# Varying a minibinder against a Micrococcaceae acyl-CoA thioester hydrolase

The target is an acyl-CoA thioester hydrolase from Micrococcaceae.

Target sequence: MTERYLPIPLELRWSDQDLLGHINNARVVTLAEEARVRFQMHVDGPDSVAESQSVGGRVVARQVIDYHRPAHYGTPLEVRVGVLRVGTSSFTLRHQGVQQDRPVFTVDAVMVVITGDGSSRPLTDTERAGLEDWRWPDPGRVEDERAGGAGVVTAGAAPSGAGPGGGS

Starting binder sequence: SSIVRYEEDGERKVRVIIGNTALILNLSKQRLEIFTSPGGKPLDEDFEEYDEQNYPPPEEPEEYYDPDYMDEEDYLRQVLEAFGF

The two are predicted to dock like this:
């Protein structure tokens, strides 16, 4: 199994800047959300987001956002998305924004799959397999994998974490 | 709703609870945690962040951050305004 992430180029908007010319911190959450939707479509097919919403979908129970450096309008932004952990009814996605090969933000989101009544449900084998194909690269960890638990991830030198969150 | 400033493990934090959402701002690290109640149920002052067995917290990334990137009060204000507070 090759460790990898999905690189997603995203456009920044002039109106997203604060008075210092930095992208507003709240926009990081919406940029991560956009990248997450594109990741789901890539892994599960182009109709997967609409289909998921009709039967309960996915919620983001927890997000942890680290603001590493200011993001700048006019510099290409790439958001890299990969999987830190796959649990029974949840999984953790890392969204790392990069400009000029330097991390500007990291968003780790714990996704929970739900039924139409809002209760959590187990991931199907198909869903699990799709997520396992996108394990975030871990250059500092080559031993065993901890299925169903928190992942230890070092993408380009940093460990990652997982937590609860709501949907995207 | 509530807004509470506190210190934990030597780090200055602010917790905001509104409706089904809790924000934890770590002013010392420029880190934001967002918790949303499953099913949209309101949170209260006694909410527990999460069932760690089912929804473990993510490990902290080791990526560099610039501690002078943003003044703590400007960071707090910007985040609160962005979330409608």
């Amino acid at each position: 199994m090759t460790e990898r992430y999905l690189p997603i180029p995203l456009e920044l908007r002039w109106s997203d800047q604060d008075l210092l010319g930095h992208i507003n911190n709240a926009r990081v959450v919406t940029l991560a959300e956009e990248a997450r939707v594109r990741f789901q479509m890539h892994v599960d097919g182009p109709d997967s987001v609409a289909e998921s919403q009709s039967v309960g979908g996915r919620v983001v129970a927890r997000q942890v956002i680290d603001y590493h450096r200011p993001a700048h309008y006019g510099t290409p932004l790439e958001v890299r998305v990969g999987v830190l952990r796959v649990g029974t009814s949840s999984f953790t996605l890392r969204h790392q924004g990069v400009q000029q090969d330097r991390p500007v933000f990291t968003v780790d989101a714990v996704m929970v799959v739900i039924t139409g009544d809002g209760s959590s449900r187990p991931l199907t084998d198909t869903e699990r397999a799709g997520l396992e194909d996108w394990r975030w690269p871990d250059p500092g960890r080559v031993e065993d994998e901890r299925a169903g638990g928190a992942g230890v991830v070092t993408a380009g030198a940093a460990p990652s974490g997982a937590g609860p969150g709501g949907g995207s | 709703s509530s807004i509470v400033r506190y210190e934990e493990d030597g780090e200055r934090k602010v917790r905001v609870i509104i409706g089904n959402t809790a924000l934890i701002l770590n002013l010392s690290k420029q880190r934001l945690e967002i918790f949303t109640s499953p099913g949209g149920k309101p949170l209260d002052e006694d909410f527990e962040e999460y069932d760690e067995q089912n929804y473990p917290p993510p490990e902290e990334p080791e990526e560099y951050y610039d501690p002078d990137y943003m003044d703590e009060e400007d960071y707090l204000r910007q985040v609160l305004e962005a979330f409608g507070f």

All structures and binding effects described here are computed, and however reasonable they look, none has been measured.

## Helix 2, strand 4 and the long loop

The first variant carries A82I, in the binder's helix 2, and predicted binding is essentially unchanged. Alanine rests against target A26, and isoleucine keeps that partner without finding another. The binder shifts, bringing its E59 near the like-charged target D138. The starting binder remains the parent sequence, the best so far and the basis for the next variant.

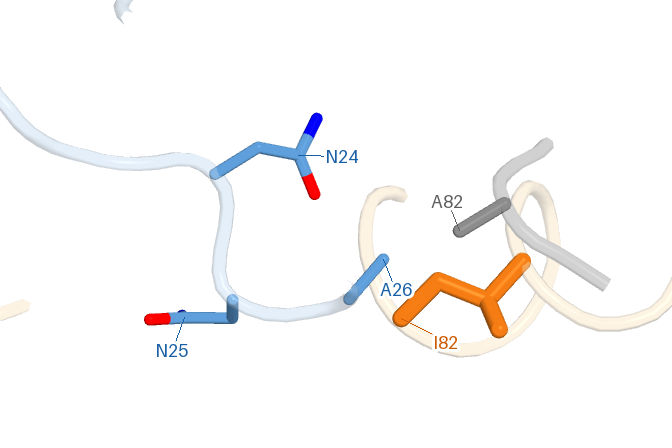
A82I beside target N24, N25 and A26, with the old side chain in gray, the new one in orange and target residues in blue. Only one of the repeated predictions is pictured each time, with dashes for its possible hydrogen bonds; the text goes by what most predictions agree on, which may be fewer bonds.

R31K/P56S ranks about level with the parent sequence. On strand 4, lysine preserves arginine's salt bridge to target D66 and its contact with target V64, suggesting that either positive side chain serves. In the long loop, serine gives up proline's contact with target R85. Binder Y55 gains packing while binder P58 and P61 lose some, and neither mutation is kept.

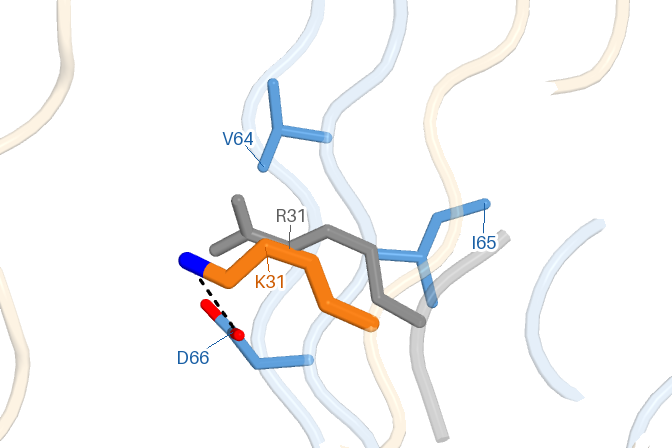
R31K with target V64, I65 and D66.

I34Y/E63F is computed to be strongly unfavorable and is dropped. In the parent sequence, I34 on strand 4 forms a backbone hydrogen bond with target Q63 and lies against target I65, while loop residue E63 meets target H68 and P103. The variant cannot be placed reliably on the target, so its contacts are unknown. Tyrosine may be too bulky for the paired strands, but either mutation could be responsible.

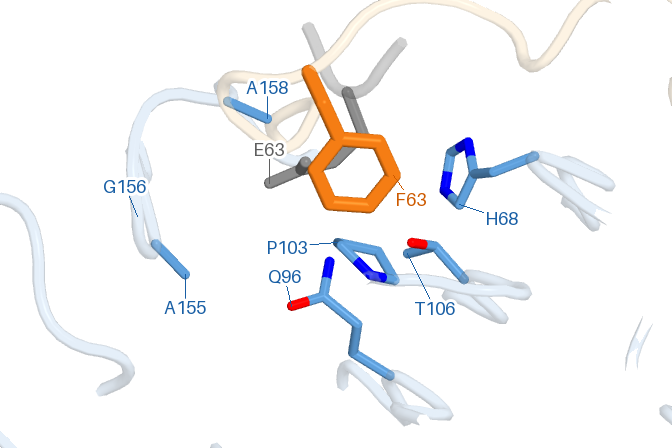
E63F near target H68, P103 and T106, with the variant superimposed on the parent's pose.

With F35L, on strand 4, predicted affinity increases. Both side chains lie against target R62, and the binder adjusts so that its P57 also reaches this arginine. The smaller leucine may let the loop settle closer in this sequence, although the contacts at position 35 itself do not explain the gain. F35L joins the parent sequence.

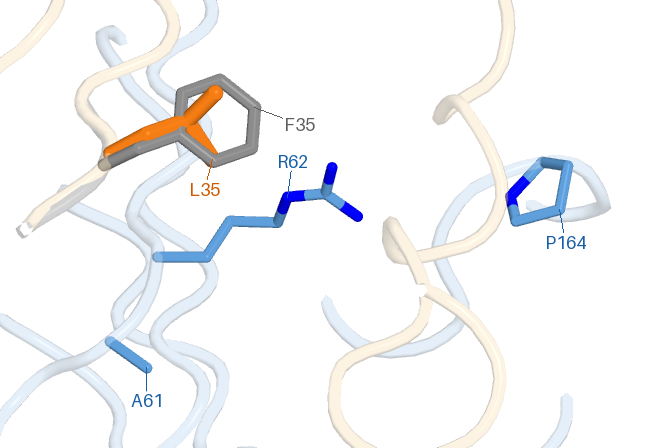
F35L next to target A61 and R62.

E33K/I34F is predicted to weaken binding. Binder E33 forms a salt bridge with target R62, and lysine replaces that attraction with two neighboring positive charges, although binder D51 now pairs with the arginine. Phenylalanine keeps the backbone bond to target Q63 but leans on that residue instead of target I65. Both repulsion and altered packing may contribute, and the pair is discarded.

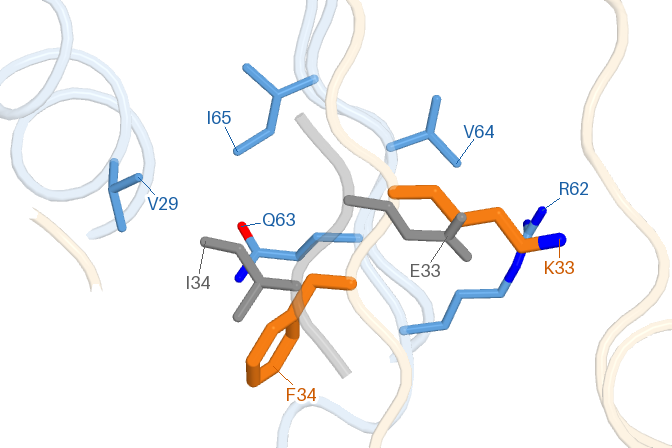
E33K/I34F among target V29, R62, Q63, V64 and I65.

For E33R/E62R, predicted affinity decreases. Arginine at binder position 33 still touches target V64, but the salt bridge to target R62 gives way to like charges side by side. Binder position 62, in the loop, has no stable contact before or after. Charge reversal at position 33 is therefore the likelier cause, though it is never tested alone. The parent sequence stands.

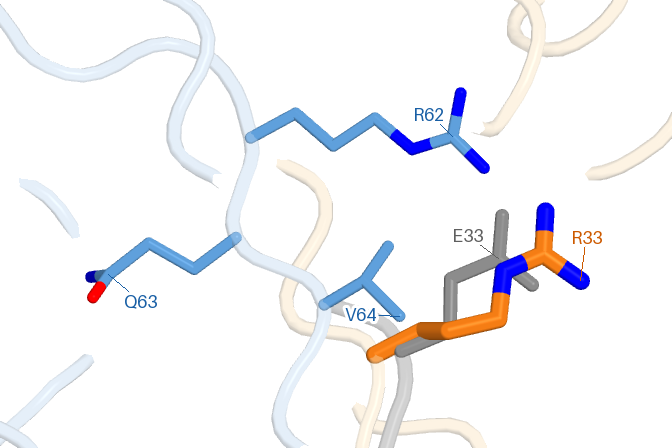
E33R with target R62, Q63 and V64, the earlier binder superimposed on the new pose.

## Around target N25

Y69A/Q78L leaves predicted binding about the same. Alanine removes the loop tyrosine's hydrogen bond to target N25 and its packing against target Y67, R69 and P70. In helix 2, leucine trades glutamine's hydrogen bonds to target D18 and N25 for contact with target L20. Binder V79 and F83 settle against target N25 and A26, respectively, so new packing may offset the losses. Neither mutation is carried forward.

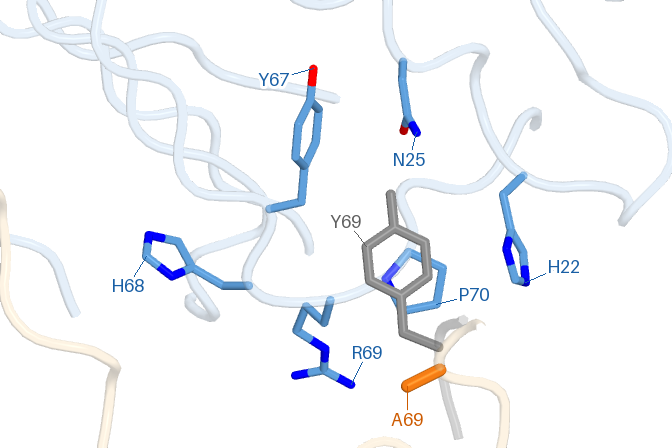
Y69A with target N25, Y67, R69 and P70.

Q78D is computed to be roughly neutral and is not retained. The shorter aspartate loses the hydrogen bonds to target D18 and N25 and places a negative charge near D18. That looks costly, yet the ranking hardly moves. Together with the previous variant, this suggests that the glutamine's bonds add little, perhaps because water can satisfy the same groups.

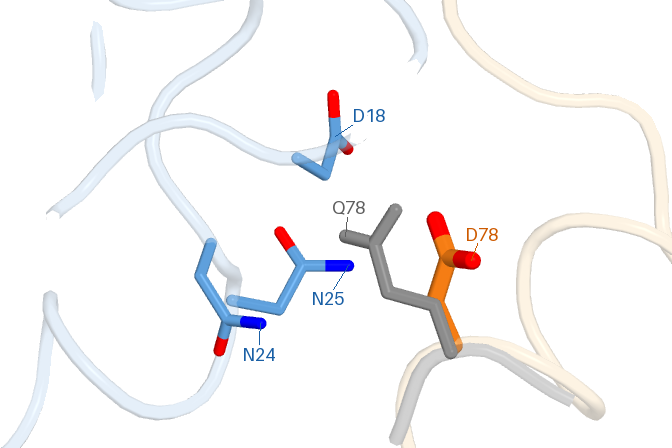
Q78D facing target D18, N24 and N25.

## The long loop and its flanking helices

Y55P/Y65R makes no appreciable difference to predicted affinity. Binder Y55 lies against target A61 and V112 and has a backbone hydrogen bond to target R62, whereas proline meets target R85 instead. Binder position 65 only grazes target H68 with either side chain. Binder P56, P57 and P58 lose contacts while binder E60 gains one with target H68, so the loop seems to have alternative ways to sit. The pair is set aside.

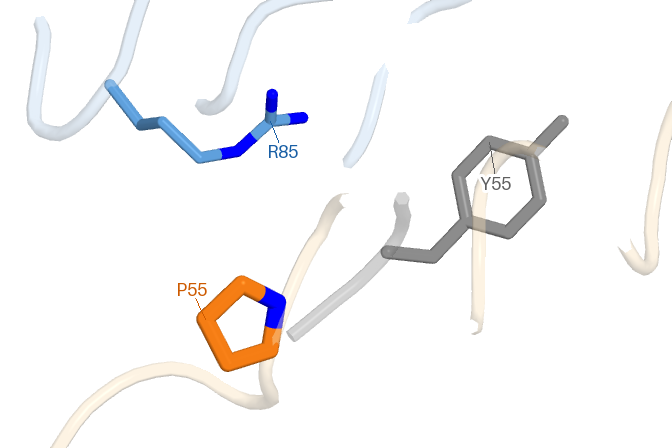
Y55P and target R85, with the earlier binder overlaid on the new pose.

With E62D, predicted binding is effectively unchanged. The mutation shortens a loop side chain while preserving its charge, and neither version holds a lasting contact with the target, which probably explains the tolerance. Binder Y55 slips away from target A61 at no evident cost. The parent sequence keeps its glutamate.

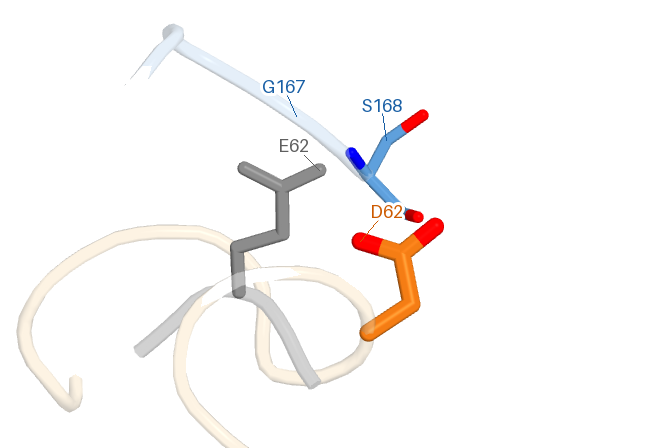
E62D near target G167 and S168, with the earlier binder overlaid on the new pose.

Y75F/V79I, in helix 2, is predicted to strengthen binding. Phenylalanine lacks tyrosine's hydroxyl but keeps a ring against target Y67. Valine only brushes target N25, and the larger isoleucine brushes target Y67 as well. A more hydrophobic helix face may suit this aromatic neighbor, even though binder R31, Y55 and P56 lose some packing elsewhere. The two effects cannot be separated, and both mutations enter the parent sequence.

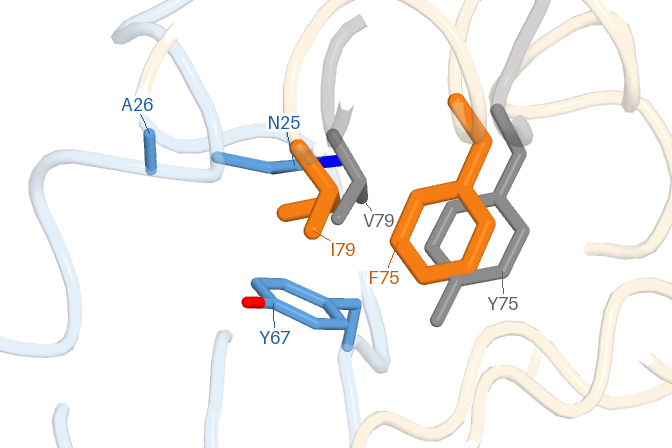
Y75F/V79I beside target N25, A26 and Y67.

Y65S ranks alongside the new parent sequence and is not adopted. Tyrosine and serine both make only glancing contact with target Y67 and H68, so the ring appears to contribute little in this setting. Binder R31 regains its packing against target D66, without a clear effect on the ranking.

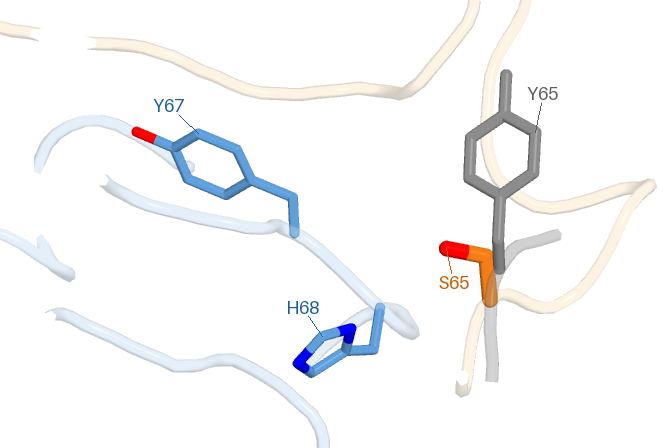
Y65S next to target Y67 and H68.

Predicted binding is improved by D51Y/E60P. In helix 1, aspartate has no stable partner, whereas tyrosine reaches target A61. In the loop, proline gives up glutamate's contact with target H68 and just skims target R94. Binder Y55 recovers its contact with target A61 and its backbone bond to target R62, while binder I34 loses its packing on target I65. Added aromatic packing and a stiffer loop are both plausible causes, and the mutations are carried forward together.

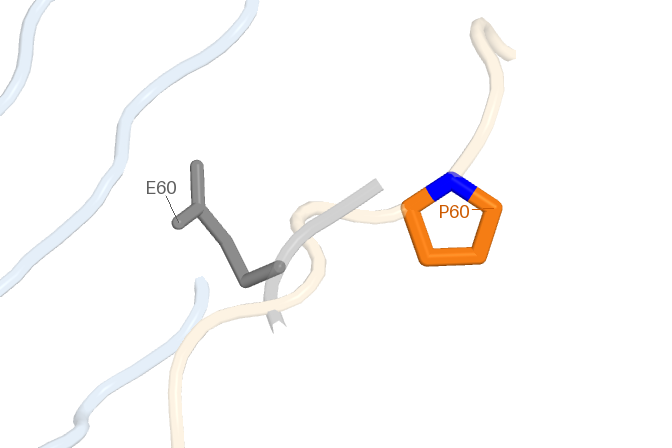
E60P, with the earlier binder superimposed on the new pose and no target residue near enough to draw.

## Around target R62

L35F, which restores the starting residue on strand 4, is computed to be favorable and becomes part of the parent sequence. Phenylalanine lies against target R62 just as leucine does. As the binder shifts, its E52 forms a salt bridge with that arginine, its P38 meets target V59 and its Y65 settles against target H68. The opposite exchange ranked better earlier, so neither residue is simply superior. The preference may depend on the intervening mutations, or partly reflect variation between predictions.

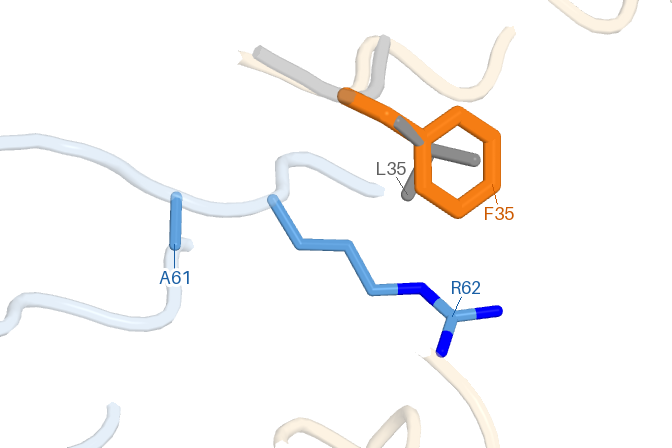
L35F beside target A61 and R62.

With P57F/M70F, both in the long loop, predicted binding is reduced. Proline at binder position 57 touches target R62, while phenylalanine spreads over a patch that also includes target V64, T92, D108 and V110. At binder position 70, methionine's contact with target Y67 disappears. Binder E52 loses its salt bridge to target R62, P58 its packing on target D108, and E59 its backbone bond to target R94. The ring at position 57 may displace more useful interactions than it adds, though the loss at position 70 could also matter. Neither mutation is kept.

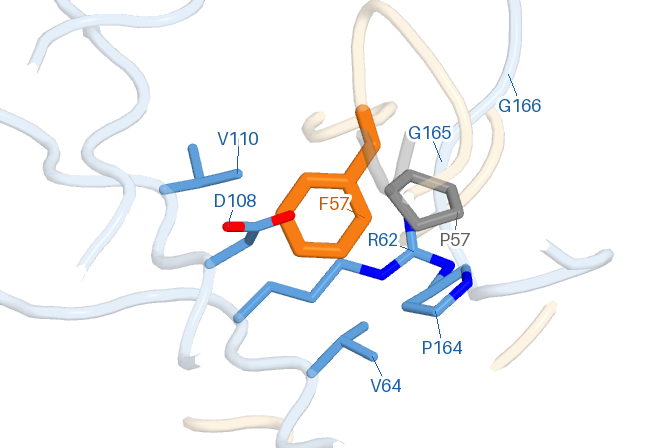
P57F among target R62, V64, D108 and V110.

## What the target wants from a binder

The best design overall differs from the start by D51Y/E60P/Y75F/V79I. It ranks far better than the starting binder, and its interface is predicted with confidence.

Final binder sequence: SSIVRYEEDGERKVRVIIGNTALILNLSKQRLEIFTSPGGKPLDEDFEEYYEQNYPPPEPPEEYYDPDYMDEEDFLRQILEAFGF

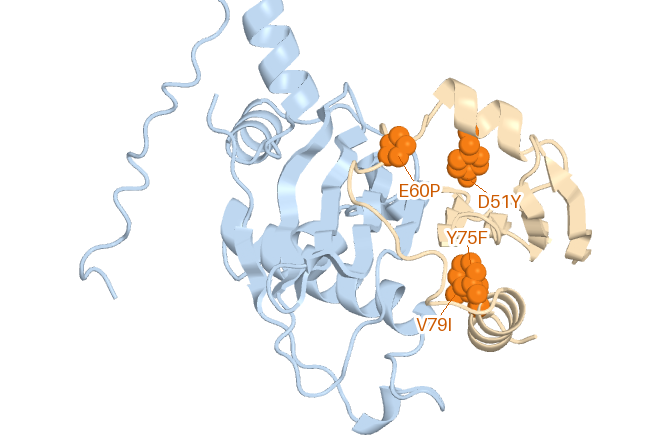
The whole final complex, with the target in pale blue, the binder in pale orange and side chains that differ from the start as orange spheres.

The predictions favor a binder that pairs a strand with the target's sheet, here through backbone bonds from binder Q30, L32, I34 and T36 to target Y67, I65, Q63 and A61. Along that strand, they favor an acid at position 33 facing target R62 and an aliphatic residue at 34. Either arginine or lysine at 31 can meet target D66. Position 35 takes a hydrophobic side chain, with phenylalanine preferred in the final sequence.

Beside the strand, the favored binder combinations are tyrosine at 51, against target A61, with proline at 60, and phenylalanine at 75, against target Y67, with isoleucine at 79. Binder positions 62, 65, 78 and 82 tolerate the substitutions tried, as do 55, 56 and 69 within their pairs.

The predictions argue against a positive charge at binder position 33, an aromatic ring at 34, and phenylalanine at 57, 63 or 70, although each of these was tested only alongside another mutation.